# Substitutions in a nanobody modelled against an Aurantimonas methylase

Target, a putative modification methylase from Aurantimonas sp. 22II-16-19i (possibly one domain of it): MRELNPVGIRIVFSLFNRDRALAEAVAAYLLDMQRVAARCRQLLRPGGIAVFVIGNAQLRGMQVDNAGHLARSLLETGFDGLKIVRRNLANKSNTPYRTPTGRLSALPTPTTVYGEEHIIMAQLS

Starting binder, a 115-residue nanobody (VHH): EVQLVESGGGLVQAGESLRLSCAASGSGGEIIRMGWYRQPPGKQREGVAAIASAGRINYAESVKGRFAISKANAKNTVYLQMNSLRPEDTAVYYCKVSSINGEYWGQGTQVTVSS

The site centered on a target helix carrying G68, A71, R72, L75, E76 and T77, and the following loop, G78 to L82. Target V7 and R41, both helical, and the terminal S125 completed it. Numbering is sequential along each chain and follows no antibody scheme.

All structures and effects on binding reported here came from computation, not experiment. Each round's substitutions were made in the running best, initially the starting binder, and compared with it.

## Round 1. E30D and R33Y

The CDR1 pair E30D and R33Y was predicted to be strongly deleterious and was discarded. Binder E30 had formed a salt bridge with target R72. Binder R33 had formed one with target D80, packed against G78 and D80, and hydrogen-bonded to S125 and the backbone of L75 and G78. The variant could not be placed reliably. Aspartate shortens the reach of one charge and tyrosine removes the other, so either could have been responsible.

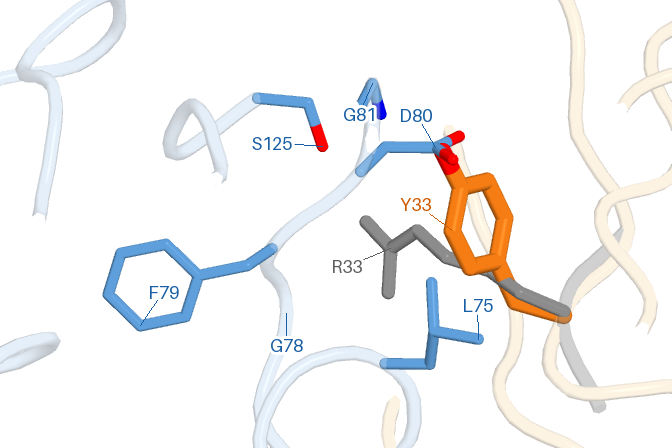
R33Y, overlaid on the earlier pose near target L75, G78, D80 and S125, with the old side chain gray, the new one orange and target residues blue. The close-ups each come from a single predicted structure, whose polar contacts are dashed; only those that persist from model to model count as bonds in the text.

## Round 2. A52D

A52D, in CDR2, scored far below the running best. The alanine had rested against target E76, and with aspartate no dependable binding mode emerged. A carboxylate pressed against a glutamate would be both repulsive and poorly solvated, a likely reason for the loss.

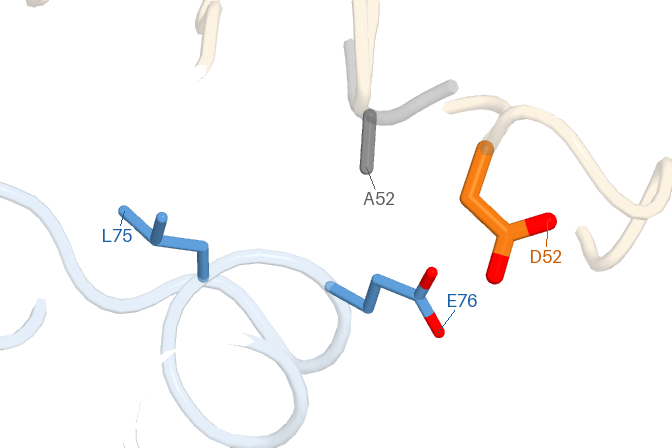
A52D beside target L75 and E76.

## Round 3. S53G

The CDR2 substitution S53G was expected to reduce affinity. The serine had hydrogen-bonded to target R72 and E76, as suits a hydroxyl that can both accept and donate. Glycine made no persistent contact, and the backbone hydrogen bond from binder A54 to target E76 also disappeared, suggesting that serine helped hold the loop in place.

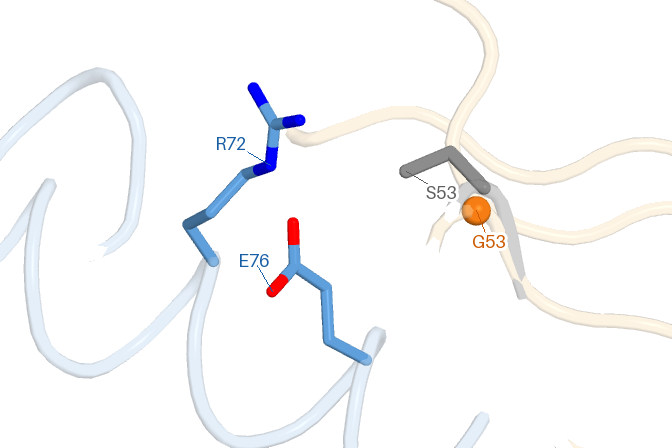
S53G with target R72 and E76.

## Round 4. I32S

I32S, in CDR1, was computed to be highly unfavorable. Isoleucine had lain across target R72, L75 and E76, where a leucine and the aliphatic stems of the charged residues offer a nonpolar surface. The serine variant had no well-defined pose, probably because a small polar side chain could not cover this patch.

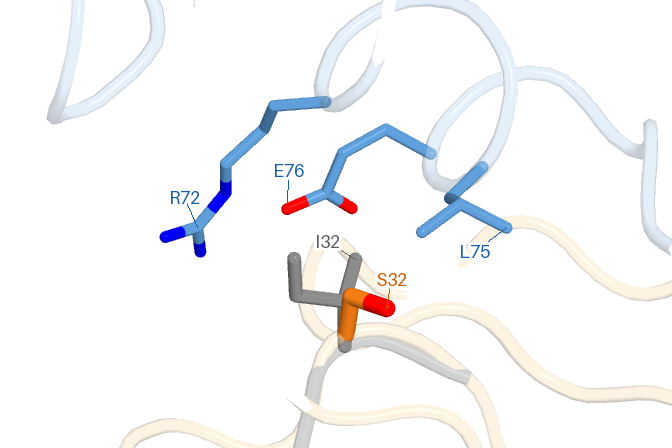
I32S, superimposed on the earlier pose, against target R72, L75 and E76.

## Round 5. R33Y and E103M

Combining R33Y with the CDR3 substitution E103M gave a design that scored far below the running best. Methionine removed a negative charge from near target D80, but tyrosine removed the salt bridge to that same residue, and no trustworthy complex was obtained. R33Y was shared with round 1, which cast suspicion on it without isolating it.

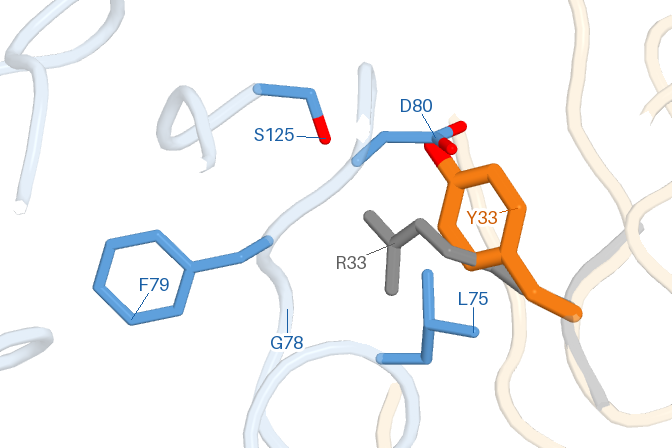
R33Y, overlaid on the earlier pose, near target L75, G78, D80 and S125.

## Round 6. R33L

R33L alone was expected to reduce affinity sharply. Leucine offers nonpolar bulk but can reproduce neither arginine's salt bridge to target D80 nor its hydrogen bonds, and the binder's position became uncertain. This part of the target loop appeared to need a long, positively charged donor.

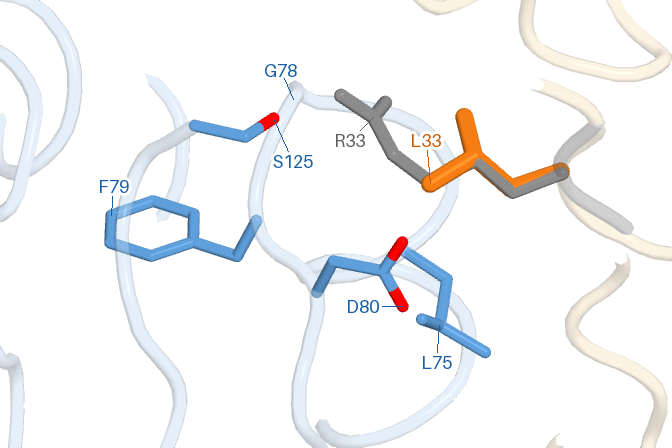
R33L, laid onto the earlier pose, facing target L75, G78, D80 and S125.

## Round 7. I57V and I100T

Together, I57V in CDR2 and I100T in CDR3 were predicted to be severely deleterious. Binder I57 had made no lasting target contact, whereas I100 had packed against target R72. The variant adopted no reliable pose. Weaker packing by the smaller, more polar threonine was a plausible cause, although an indirect effect of I57V could not be excluded.

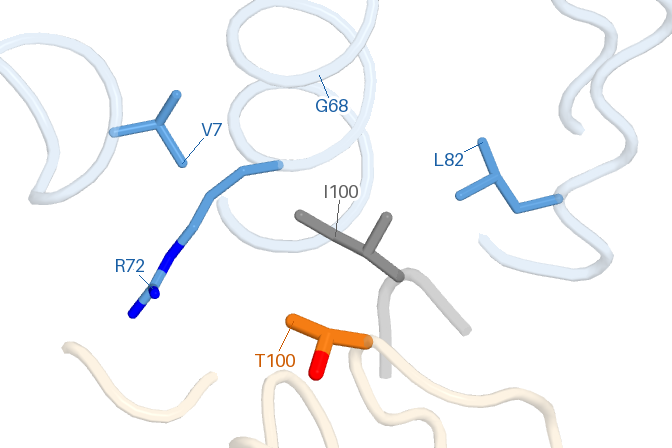
I100T, superimposed on the earlier pose, among target V7, G68, R72 and L82.

## Round 8. S53Q

S53Q was computed to be very unfavorable. Glutamine can form hydrogen bonds, yet replacing the serine that engaged target R72 and E76 left no credible pose. Read with S53G, this suggested that the position needed a polar group held close to the backbone, for which glutamine was too long.

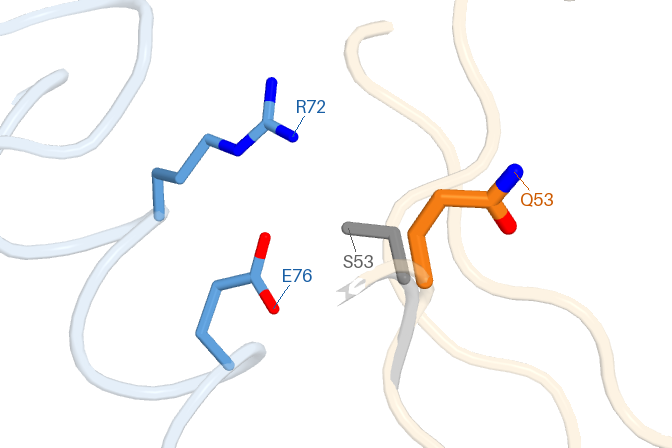
S53Q, the new side chain shown with target R72 and E76.

## Round 9. E103S

E103S was predicted to be beneficial and became the running best. The CDR3 glutamate had sat close to the like-charged target D80, while serine only grazed D80 and G81. The gain therefore probably came from relieving repulsion. E103M had also removed this charge, but R33Y may have masked any benefit.

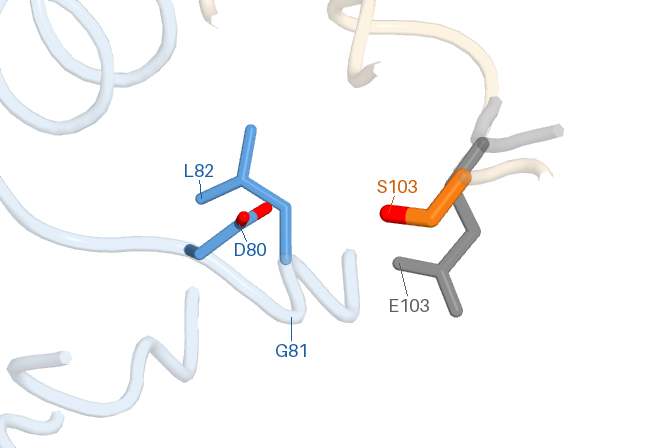
E103S next to target D80, G81 and L82.

## Round 10. R56F

The CDR2 substitution R56F was expected to enhance affinity and was carried forward with E103S. Binder R56 had packed against target R41 and T77, bringing two positive charges together. Phenylalanine kept the contact with T77, apparently preserving useful packing without the electrostatic cost.

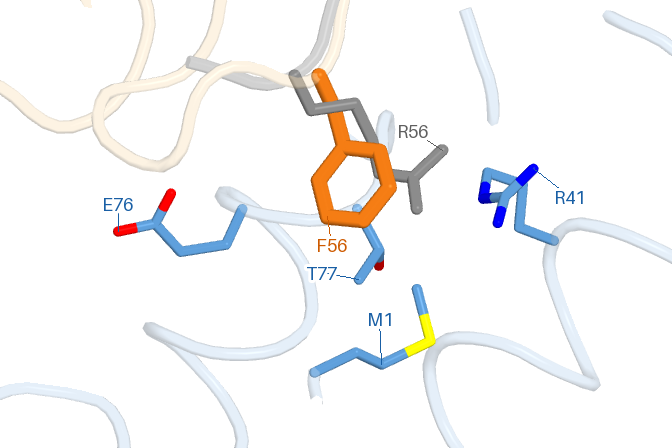
R56F with target R41, E76 and T77.

## Round 11. N58Y

N58Y, in CDR2, scored far below the running best. Asparagine had only brushed target S125, and tyrosine formed no stable contact. So small a change in contacts did not explain the size of the effect.

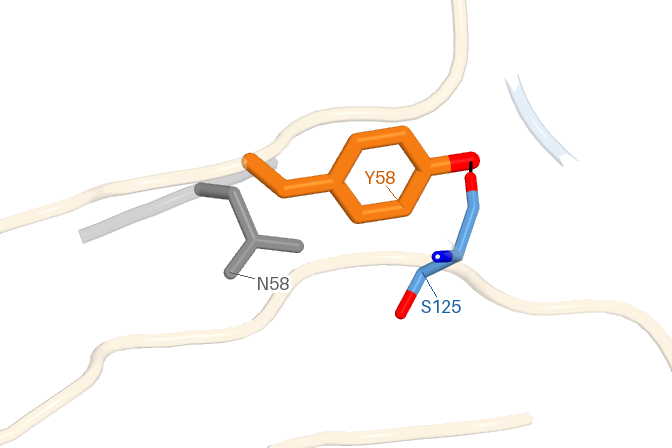
N58Y near target S125.

## Round 12. R33T

For R33T, the computed effect was strongly unfavorable. Arginine had still packed against target G78 and D80, paired with the D80 carboxylate and hydrogen-bonded to S125. The threonine variant could not be positioned with confidence. Polarity without arginine's length and charge seemed insufficient.

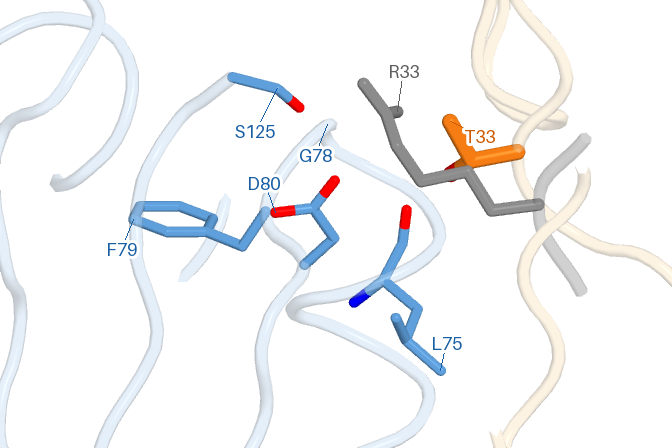
R33T opposite target L75, G78, D80 and S125.

## Round 13. G29S and I100L

G29S in CDR1 and I100L in CDR3 were jointly computed to be favorable, and both entered the running best. Neither glycine nor serine at binder position 29 touched the target consistently. Leucine packed against target A71 and R72, as isoleucine had in the preceding design, and binder framework residue Y37 gained a hydrogen bond to target D80. A subtle reseating of the binder may have helped, but neither substitution could be credited alone.

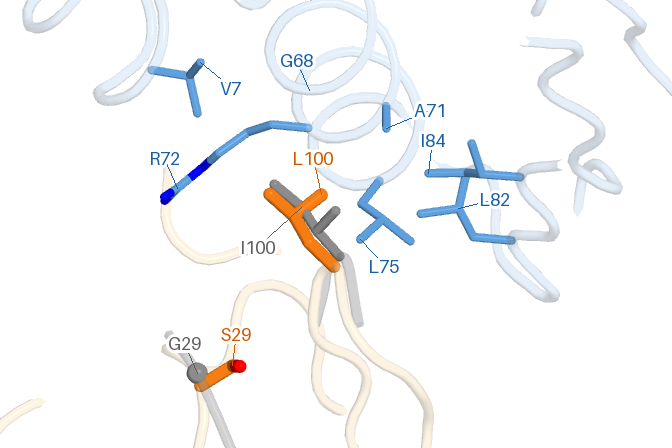
I100L and G29S, with target residues including V7, A71, R72, L75 and L82.

## Round 14. N58D

N58D was expected to reduce affinity greatly. Asparagine had lain only loosely against target R41, G78 and S125, whereas aspartate formed a salt bridge with R41, and binder A54 gained packing on target E76. However, hydrogen bonds were lost from binder Y37 to target D80, from S53 to R72 and from the A54 backbone to E76. The new ion pair may have drawn the binder out of register. Since uncharged tyrosine also fared badly, the position may more generally tolerate little change.

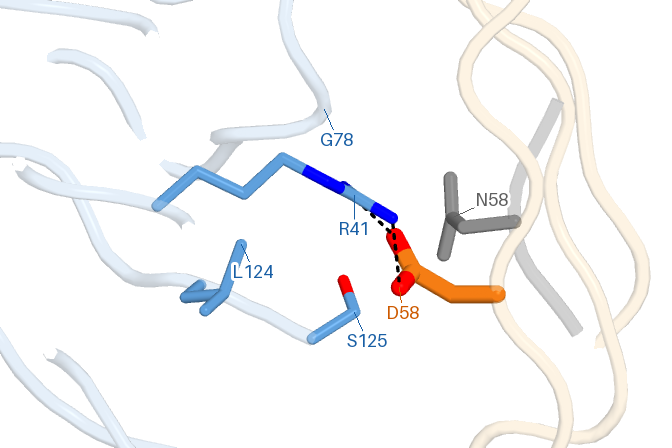
N58D with target R41, G78, L124 and S125.

## Round 15. F56Y

F56Y was predicted to be neutral, and phenylalanine was retained. In the running best, the ring now packed against target R41, T77 and G78, and tyrosine did the same. The added hydroxyl gained no hydrogen bond to the target, consistent with the uncharged ring supplying the useful contact.

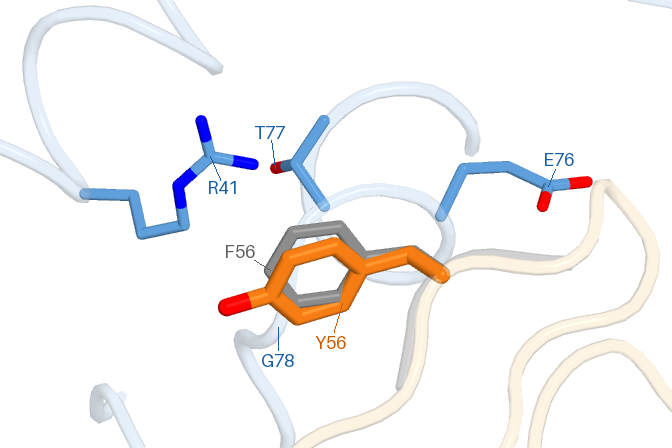
F56Y against target R41, E76, T77 and G78.

## Round 16. I32P

I32P scored below the running best. Proline preserved the packing on target R72, L75 and E76, but its neighbors shifted. Binder E30 exchanged its salt bridge with target R72 for a backbone hydrogen bond, R33 stopped packing on target G78, and Y37 lost its bond to target D80. New packing and a backbone-to-backbone hydrogen bond between binder A54 and target E76 did not compensate. Unlike serine, proline supplied a nonpolar surface, but its constrained backbone probably reshaped CDR1.

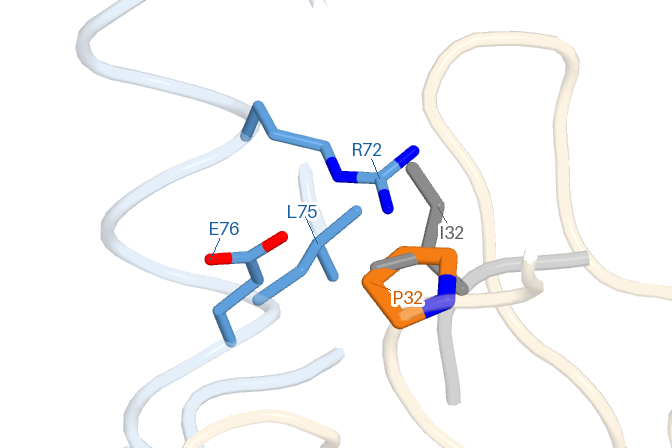
I32P on target R72, L75 and E76.

## Round 17. R33T

R33T, now made in the design carrying G29S and I100L, was again predicted to be strongly deleterious. Arginine had kept its packing, its salt bridge with target D80, and its hydrogen bonds to target S125 and the G78 backbone. Threonine once more left the pose unresolved, so the gains elsewhere had apparently not made arginine dispensable.

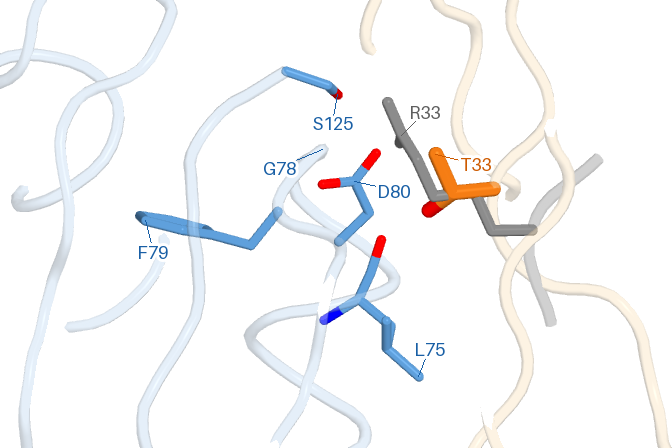
R33T beside target L75, G78, F79, D80 and S125.

## The resulting design

The best design came from round 13 and carried G29S, R56F, I100L and E103S. It scored far above the starting binder, with a confidently predicted interface.

Final sequence: EVQLVESGGGLVQAGESLRLSCAASGSGSEIIRMGWYRQPPGKQREGVAAIASAGFINYAESVKGRFAISKANAKNTVYLQMNSLRPEDTAVYYCKVSSLNGSYWGQGTQVTVSS

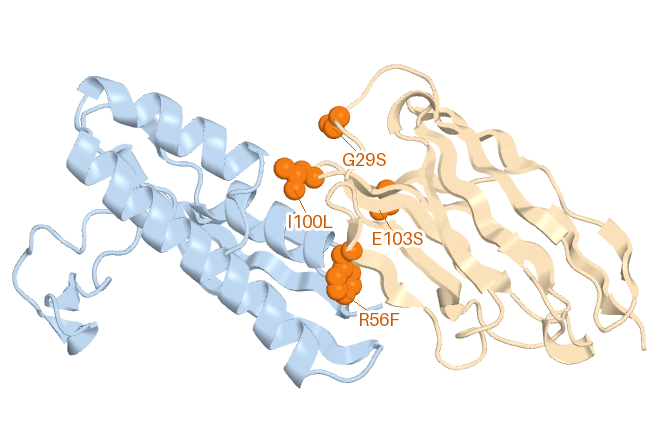
The final complex, with the target pale blue, the binder pale orange and side chains that differ from the start as orange spheres.

## What the predictions favor

At the target loop, the predictions favored positive charge and hydrogen-bond donors around D80. Binder R33 was central, and every variant lacking it lost a reliable pose. Binder K96 added a salt bridge to D80, and S98 and Y37 added hydrogen bonds, although these residues were never varied.

Along the target helix, the preferred arrangement placed isoleucine at binder position 32 over R72, L75 and E76, and a large aliphatic residue at 100 against A71 and R72. Binder E30 paired with target R72, while small A52 and the short hydroxyl of S53 fitted against target E76. Near target R41 and T77, an uncharged aromatic ring suited binder position 56.

The predictions argued against like charges, whether an acid at binder 52 or 103 or arginine at 56. They also disfavored serine or proline at 32, glycine or glutamine at 53, and tyrosine or aspartate in place of N58, even when the aspartate gained a salt bridge.